Antibody mutations at a helix-and-loop site on YajA

This site on YajA, a protein from Pseudomonadota, poses a problem of mixed chemistry. An antibody has to cover small and aliphatic side chains on a helix, accommodate the charges beside them, and find hydrogen-bond partners for a polar loop. All structures and effects on binding described here are computer predictions, not measurements.

Target sequence: MKSKPTPEQVKAARIAAGLSLKEAADTFGYQLNSWQMKESAGKASRSLSIGEYEYLLLLANQHPEYKIVKK

Starting antibody Fv: VH: QVQLVQSGPEVKKPGASVKVSCKASGYNILKYSMSWVRQAPGQGLEWLGWIIPSNGNTNYAQKFQGRVTMTTDTSTSTASMELRSLRSDDTAVYYCARRNGPPYLTTAALLHFALDPWGQGTLVTVSS VL: DIQMTQSPVSLSASVGDRVTITCRASQSIERILNWYQQKPGRAPKLLIYYTDKLQTGGPSRFSGRGSETEFSLTISSLQPEDFATYYCQQYFGRRITFGQGTKLEIK

Backbone model:
């Protein structure tokens, strides 16, 4: 079973997607502070969901199995 | 252990195309991406683009859009870069360099932004 | 694209000197900055990744610092084998750009 990403994984994927903290928060429907917590060490209960992380990897063109294209 | 071995030097005339290959060994190319970087004589490093072997996705530097094609053959663990419509200022050493893959596979997640290792380089000379 | 400007373009120094090379980004790259060493006739070699992390097997005399737009590479005590050209490289987003390079010559 896949597990929720670590704060470091979330940060790396966001940067690979070329998103600022604000842009990532807006893209996923979070307030900026809420997004920052997902990248902060020691905040175990606020990680990005597995599905949200998969989408972030797709936006970063870093997903090992799938890609997305605009229609 | 991890090695990138490139094809030999090429001499081309203006207007021709060149294809440089890069064979990977010692790792699974499906777990990483590959970048191509060139260096004209006496000049600095210039990135051409990258390819993700697992899905074939590419990103090319704007300067090379329309002239470069990057491909992989996963069965032979080989990446290739083709540069078309060559000019004399395309004379350079061309390098392949591995970029680390998605970070969820390692504790060194931030390494995937670094280029390591590099191939030995392939001199492409374009002259009349 | 994010432009990376290195300074100085070239530098002469003596064995034992402390040397600092700087790299400036045209916009924030957070801490996504790598340093490469290239000796004449050789491929570049990764030296420092993520601003300040020394690549495995690299000499401890090399250190990096910085954030956002301003970064530096320091050699604490220059050795003869440190004669090389040094490049910074950013990787914020899907596109890579390099600084123009700093050539370090040993007096």
């Amino acid at each position: 079973m896949k597990s929720k990403p670590t704060p470091e994984q979330v940060k790396a994927a966001r940067i690979a997607a070329g998103l600022s903290l604000k842009e990532a928060a807006d893209t996923f429907g979070y307030q900026l502070n809420s997004w920052q917590m997902k990248e902060s060490a020691g905040k175990a209960s606020r990680s990005l969901s597995i599905g949200e992380y998969e989408y972030l990897l797709l936006l970063a063109n870093q997903h090992p199995e799938y890609k997305i294209v605009k229609k | 252990q991890v090695q990138l071995v490139q094809s030999g030097p090429e001499v081309k005339k203006p207007g021709a195309s060149v294809k440089v290959s890069c064979k990977a060994s010692g790792y699974n190319i499906l777990k990483y991406s590959m970048s191509w970087v060139r260096q004209a004589p006496g000049q600095g490093l210039e990135w051409l683009g990258w390819i993700i072997p697992s899905n074939g996705n590419t990103n090319y530097a704007q300067k090379f859009q329309g002239r470069v094609t990057m491909t992989t053959d996963t069965s032979t663990s080989t990446a290739s870069m083709e540069l078309r419509s060559l000019r004399s200022d395309d004379t350079a050493v061309y390098y392949c360099a591995r970029r680390n893959g998605p970070p969820y596979l390692t504790t060194a997640a931030l390494l995937h932004f670094a280029l390591d290792p590099w191939g030995q380089g392939t001199l492409v000379t374009v002259s009349s | 694209d994010i432009q990376m400007t290195q300074s100085p373009v070239s530098l002469s120094a003596s064995v034992g000197d402390r040397v600092t090379i700087t790299c400036r980004a045209s916009q924030s790259i957070e801490r996504i900055l790598n340093w490469y060493q290239q000796k004449p006739g050789r491929a570049p070699k990764l030296l420092i990744y993520y601003t300040d992390k020394l690549q495995t097997g690299g000499p401890s005399r090399f250190s990096g610092r910085g954030s956002e737009t301003e970064f530096s590479l320091t050699i604490s005590s220059l050795q003869p084998e440190d004669f090389a050209t040094y490049y910074c490289q950013q990787y914020f987003g899907r596109r890579i750009t390099f600084g123009q390079g700093t050539k370090l010559e040993i007096k």

Antibody residues carry a VH or VL prefix and are numbered sequentially along each chain; residues without a prefix belong to the target. At the start, VH Trp50 and VH Asn57 meet loop residue Asn61, while CDR-H3 lies over Glu8, Gln9, Ala12, Ile15, Leu57 and Pro64. The light chain gathers around Ile15, with VL Glu30 forming a salt bridge to Arg14. Each mutant is made from, and compared with, the incumbent, meaning the best design so far.

1. What happens with VH p.Asn55Ser in CDR-H2 and VH p.Phe113Tyr in CDR-H3? Predicted binding is improved, and this mutant becomes the incumbent. VH Asn55 only grazes His63 and Tyr66, and the smaller serine grazes Pro64 instead. VH Phe113 rests against Ala12 and Ile15, whereas the tyrosine merely brushes Gln62. VH Asn59 gains contact with Asn61, which may help, but the contacts do not clearly explain the improvement or say which mutation causes it.

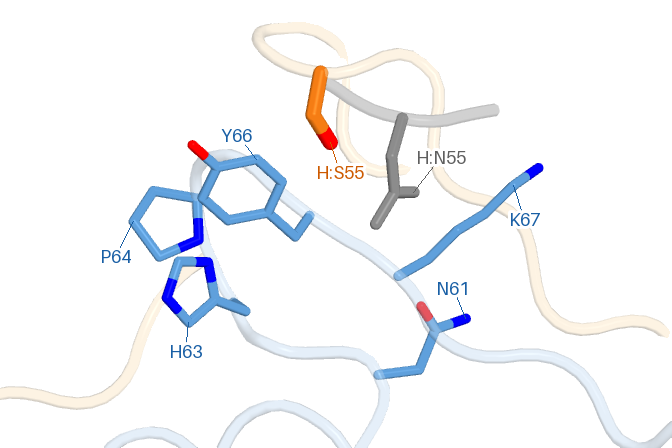
VH p.Asn55Ser is shown near Asn61, His63, Pro64 and Tyr66, with the old side chain gray, the new one orange and target residues blue. Dashes in these pictures mark polar contacts in a single prediction; a bond that most other predictions lack is treated as absent in the text.

2. How does the incumbent respond to VH p.Leu110Gln in CDR-H3 with VL p.Phe92Thr in CDR-L3? Predicted affinity is much lower, and the pair is discarded. VH Leu110 normally covers Ala12 and Ile15, and VL Phe92 spans Ile15, Gly18 and Leu19. The mutant cannot be placed reliably on the target, so its contacts are unknown. Both replacements are more polar and plausibly make poor covers for this nonpolar patch.

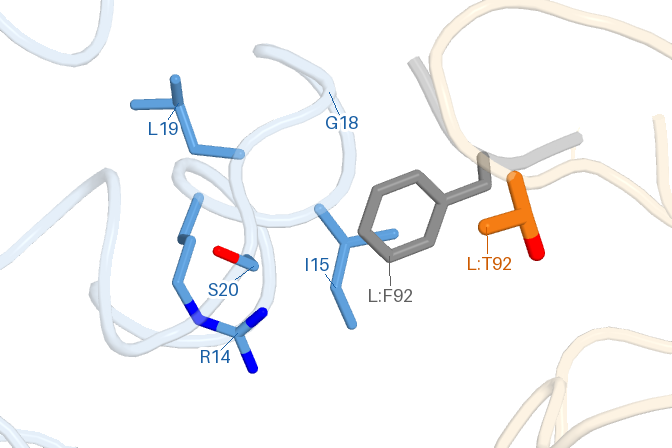
VL p.Phe92Thr is shown beside Ile15, Gly18 and Leu19.

3. What follows from VL p.Glu30Asp in CDR-L1 and VL p.Gly93Asp in CDR-L3? The combination is expected to reduce affinity sharply and is not kept. In the incumbent, VL Glu30 pairs with Arg14, and VL Gly93 makes a backbone-to-backbone hydrogen bond with Ile15. No dependable complex emerges for the mutant. Aspartate keeps the charge at VL 30 but may fall short of Arg14, while any side chain at VL 93 could crowd the close approach of the backbones.

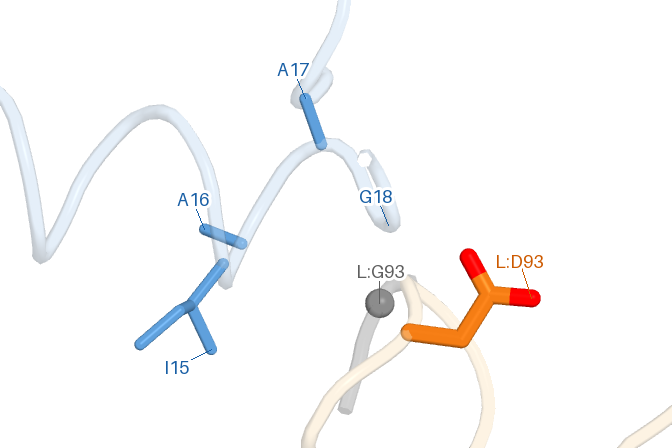
VL p.Gly93Asp, overlaid on the earlier design's pose, is shown with Ile15, Ala16, Ala17 and Gly18.

4. How does a mutant with VH p.Asn57Ser in CDR-H2 and VH p.Pro103Tyr in CDR-H3 fare? It underperforms badly in silico, so the incumbent stays. VH Asn57 hydrogen-bonds to Asn61, while VH Pro103 only skims Gln62. With the mutant's placement uncertain, the cause can only be inferred: serine may be too short to keep the bond, or the bulky tyrosine may disturb CDR-H3.

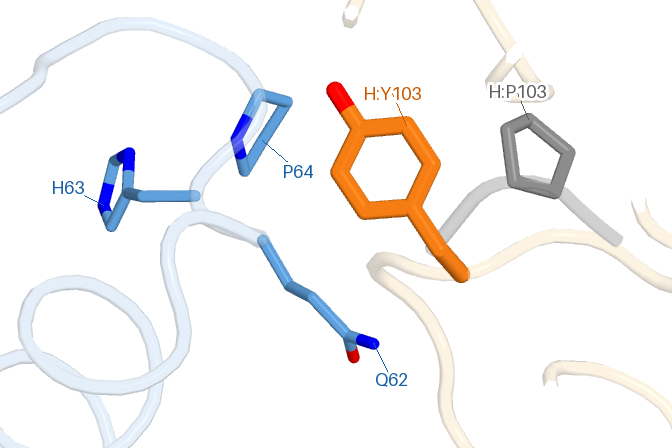
VH p.Pro103Tyr is shown near Gln62, His63 and Pro64.

5. What is the effect of VL p.Glu30Tyr with VL p.Phe92Val, in CDR-L1 and CDR-L3? Predicted binding is greatly reduced, and neither is retained. The model finds no convincing fit. Tyrosine lacks the negative charge with which VL Glu30 engages Arg14. Valine is hydrophobic, but probably too small to replace a ring that stretches from Ile15 to Leu19.

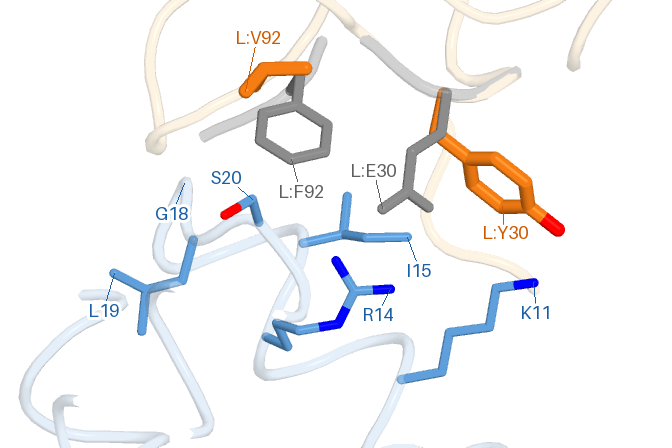
VL p.Glu30Tyr and VL p.Phe92Val, overlaid on the earlier design's pose, are shown with Arg14, Ile15, Gly18 and Leu19.

6. What about VL p.Glu30Met and VL p.Phe92Leu at the same positions? Again predicted affinity is far lower, and the incumbent stands. The binding mode is unresolved. Methionine has roughly glutamate's reach but cannot form a salt bridge with Arg14, and leucine lacks the flat face that phenylalanine offers Ile15, Gly18 and Leu19. Either loss could be responsible.

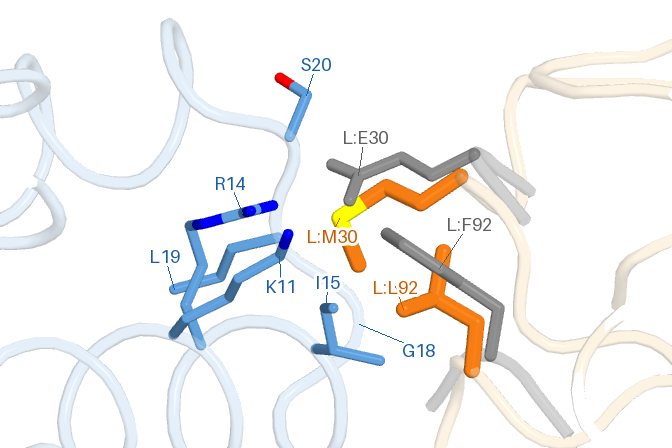
VL p.Phe92Leu and VL p.Glu30Met, overlaid on the earlier design's pose, are shown with Arg14, Ile15, Gly18 and Leu19.

7. What comes of changing neighbors in CDR-L3, with VL p.Gly93Tyr and VL p.Arg94Lys? A large drop in predicted affinity rules this mutant out. In the incumbent, VL Gly93 bonds to the Ile15 backbone and VL Arg94 leans against Ala60 and Asn61; the mutant has no trustworthy placement. Lysine preserves the charge, so a ring in place of glycine looks the likelier problem, although losing the guanidinium group may also matter.

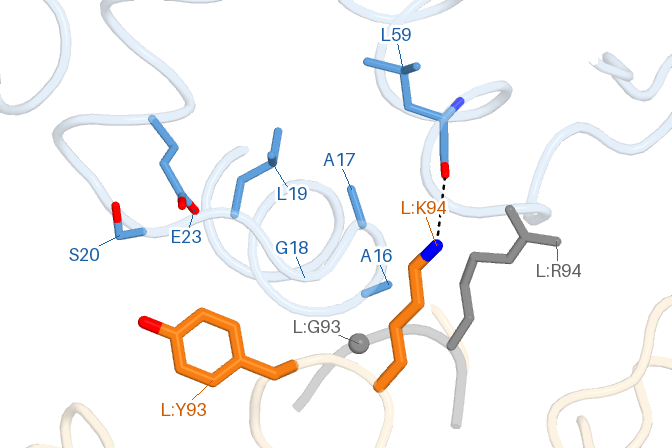
VL p.Arg94Lys and VL p.Gly93Tyr are shown near Ala16, Ala17, Gly18 and Leu59.

8. How do VH p.Ile52Phe in CDR-H2 and VL p.Tyr50Trp in CDR-L2 affect the design? They are expected to reduce affinity severely and are dropped. The original contacts are marginal, VH Ile52 with Asn61 and Gln62, and VL Tyr50 with Lys11. Their loss hardly explains why the mutant finds no clear docking position. Perhaps the larger rings lack room.

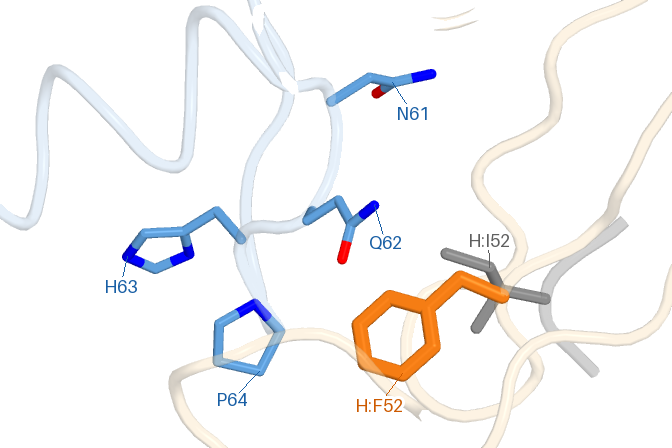
VH p.Ile52Phe is shown beside Asn61, Gln62, His63 and Pro64.

9. What results from VL p.Ile32Gln in CDR-L1 together with VL p.Phe92Leu? The mutant falls far behind in silico and is set aside. Both original residues touch Ile15, and the altered complex is too uncertain to read. An amide beside Ile15 and the loss of the ring probably make a poorer hydrophobic surround. This time VL Glu30 is intact, so keeping it is not sufficient.

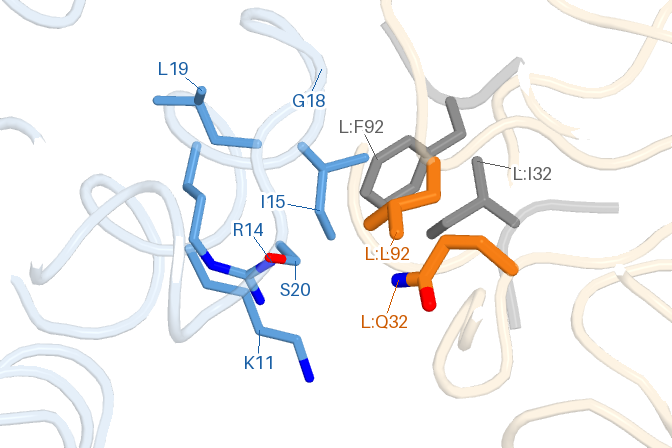
VL p.Phe92Leu and VL p.Ile32Gln are shown around Arg14, Ile15, Gly18 and Leu19.

10. What do VL p.Ile32Val in CDR-L1 and VL p.Gln55His in CDR-L2 do? This mutant outperforms the incumbent in silico and replaces it. Valine, still nonpolar and branched, keeps the contact with Ile15, and neither residue at VL 55 engages the target steadily. Elsewhere, VH Ser55 settles against Pro64, VH Pro102 meets Gln62, and VH Pro103 gains a backbone hydrogen bond with Gln9. Meanwhile VH Leu110 leaves Ala12 and VL Arg94 leaves Ala60. The benefit may come from this resettling, and cannot be assigned to either mutation.

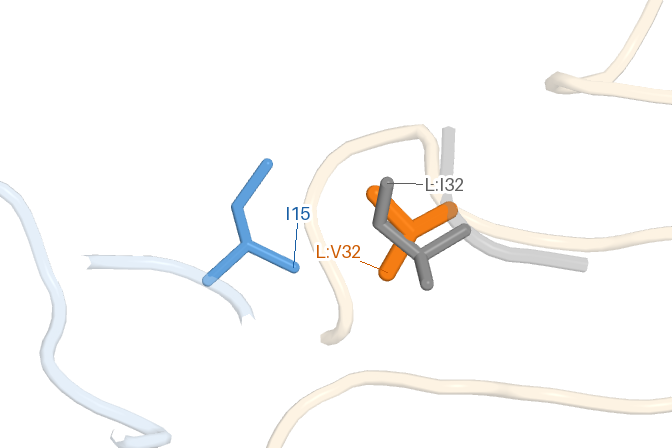
VL p.Ile32Val is shown next to Ile15.

11. Where do VH p.Asn57Gly in CDR-H2 and VL p.Gly93Ile in CDR-L3 lead? Predicted binding is drastically reduced, so the incumbent is unchanged. By now VH Asn57 hydrogen-bonds to the Asn61 side chain and to the backbone of Asn61 and His63, and glycine has no amide side chain to do this. Isoleucine adds branched bulk where VL Gly93 meets the Ile15 backbone. Both are plausible causes, though the mutant yields no credible complex to check.

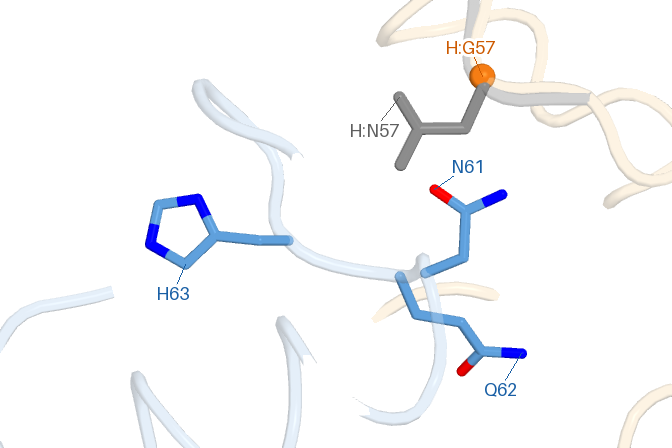
VH p.Asn57Gly, overlaid on the earlier design's pose, is shown with Asn61, Gln62 and His63.

12. What is the outcome of VH p.Ile52Leu in CDR-H2, VH p.Pro103Gly in CDR-H3 and VL p.Ile96Trp in CDR-L3? Together they are expected to enhance affinity, and all are carried forward. VH Ile52 sits against Gln62, whereas leucine only brushes Asn61 and Gln62. Glycine gives up the proline's contacts with Gln9, Ala12, Ala13 and Leu57, including the hydrogen bond, and just skims Gln62. VL 96 has no lasting target contact before or after.

VH Pro102 and VH Tyr104 also lose interactions with Gln62, and VL Tyr50 loses its bond to Lys11. In exchange, VH Leu110 reaches Gln9, and VH Leu111 and VL Glu30 close against Ile15. A more flexible CDR-H3 may seat its leucines better on the helix, but no mutation is tested alone.

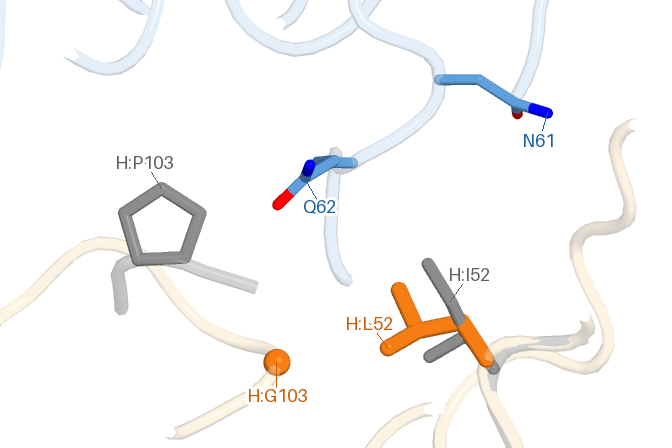
VH p.Pro103Gly and VH p.Ile52Leu are shown near Asn61 and Gln62, with the old binder overlaid on the new pose.

13. How does VH p.Thr107Gly in CDR-H3 combine with VL p.Glu30Thr in CDR-L1? Predicted affinity is markedly lower, and the pair is rejected. VH Thr107 has no regular partner on the target, while VL Glu30 holds both Arg14 and Ile15. The mutant's position is in doubt. Short, neutral threonine cannot supply the salt bridge, which seems the simpler explanation, though another glycine could also loosen CDR-H3.

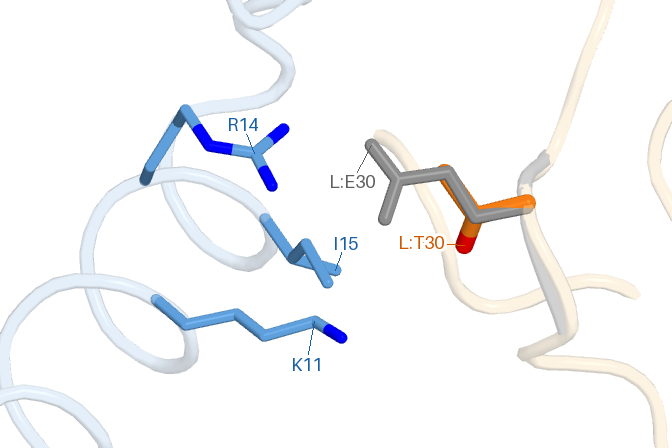
VL p.Glu30Thr, overlaid on the earlier design's pose, is shown with Lys11, Arg14 and Ile15.

14. What happens within CDR-H3 on making VH p.Gly101Ala and VH p.Leu105Val? Predicted binding is essentially unchanged, and the incumbent is kept. VH 101 stays clear of steady contact. VH Leu105 lies against Ala12, Ala13 and Leu57 and makes a backbone hydrogen bond with Tyr53, yet valine only grazes Gln9. The contacts do not explain why this costs so little.

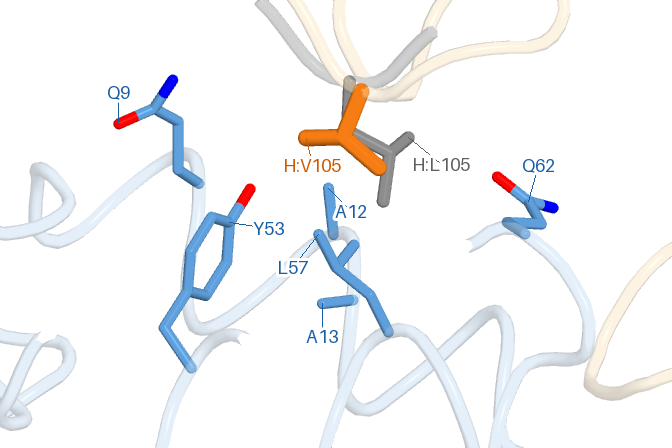
VH p.Leu105Val is shown with Gln9, Ala12, Ala13, Tyr53 and Leu57.

15. What if VH p.Gly101Ala is joined instead by VH p.Thr107Ser and VH p.Ala108Ser, also in CDR-H3? The mutant performs about the same in silico and is not adopted. None of these positions contacts the target consistently, before or after, which may be why small substitutions are tolerated. VH Asn57 adds a hydrogen bond to the Tyr66 backbone and VH Leu105 moves against Tyr53, without a clear payoff.

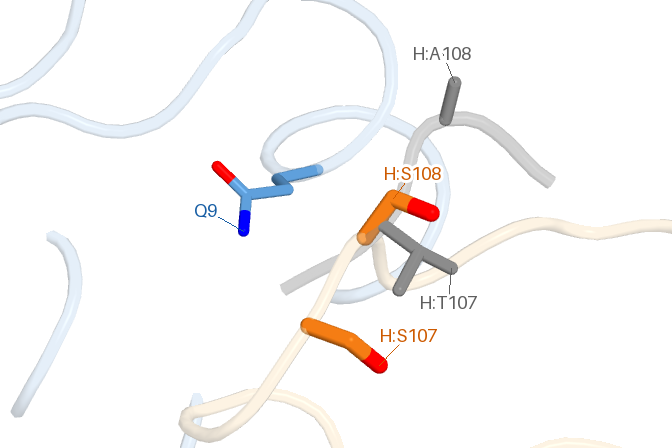
VH p.Thr107Ser and VH p.Ala108Ser are shown with Gln9, with the old binder overlaid on the new pose.

16. How do VH p.Leu52Gln in CDR-H2, VH p.Leu110Ala in CDR-H3 and VL p.Phe92Gln in CDR-L3 compare with the incumbent? Predicted binding is strongly reduced, and they are left out. VH Gln52 touches the loop from Asn61 to Pro64 only lightly, as leucine does Asn61 and Gln62. VH Ala110 keeps Ala12 but no longer reaches Glu8 or Gln9. VL Gln92 only skims Ile15, Gly18 and Leu19, where the ring fits closely, and VH Leu111 loses Ile15. Thinner nonpolar coverage of the helix is the likely cause.

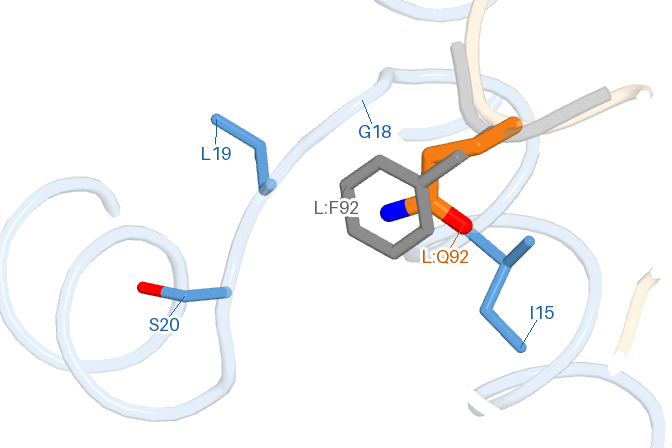
VL p.Phe92Gln is shown beside Ile15, Gly18, Leu19 and Ser20.

The best design is mutant 12, with a confidently modelled interface and much better predicted binding than the start. It carries VH p.Ile52Leu, p.Asn55Ser, p.Pro103Gly and p.Phe113Tyr, and VL p.Ile32Val, p.Gln55His and p.Ile96Trp.

Final antibody Fv: VH: QVQLVQSGPEVKKPGASVKVSCKASGYNILKYSMSWVRQAPGQGLEWLGWILPSSGNTNYAQKFQGRVTMTTDTSTSTASMELRSLRSDDTAVYYCARRNGPGYLTTAALLHYALDPWGQGTLVTVSS VL: DIQMTQSPVSLSASVGDRVTITCRASQSIERVLNWYQQKPGRAPKLLIYYTDKLHTGGPSRFSGRGSETEFSLTISSLQPEDFATYYCQQYFGRRWTFGQGTKLEIK

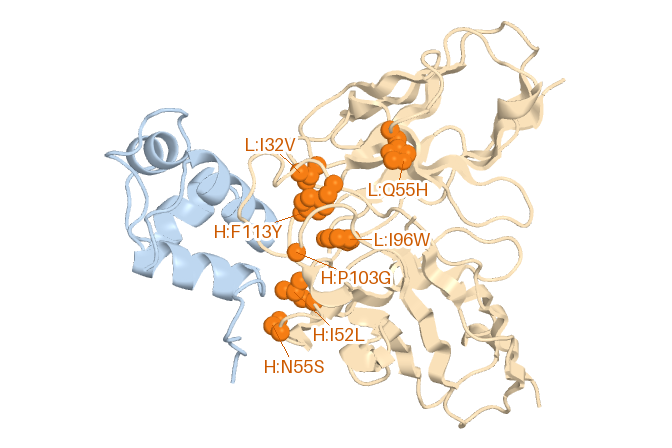
The whole final complex is shown with the target pale blue, the binder pale orange and side chains that differ from the start as orange spheres.

The predictions favor a binder that surrounds Ile15 with nonpolar groups: an aromatic ring at VL 92 that extends to Gly18 and Leu19, a branched aliphatic residue at VL 32, and leucines at VH 110 and 111 along the helix. They favor glutamate at VL 30 for Arg14, and glycine at VL 93 for the backbone bond to Ile15. At the loop, Asn61 is met by the ring of VH Trp50 and by hydrogen bonds from VH Asn57, VH Asn59 and the VH Thr58 backbone, while VH Tyr104 rests against Pro64.

Small changes at VH 101, 105, 107 and 108 appear tolerated. The changes to avoid, by these predictions, are shortening or neutralizing VL Glu30, adding a side chain at VL 93, trimming VH Asn57, shrinking VL Phe92, making the cover over Ala12 and Ile15 polar, and adding bulky rings at VH 52, VH 103 or VL 50. Because every mutant combines mutations, each of these preferences remains an inference.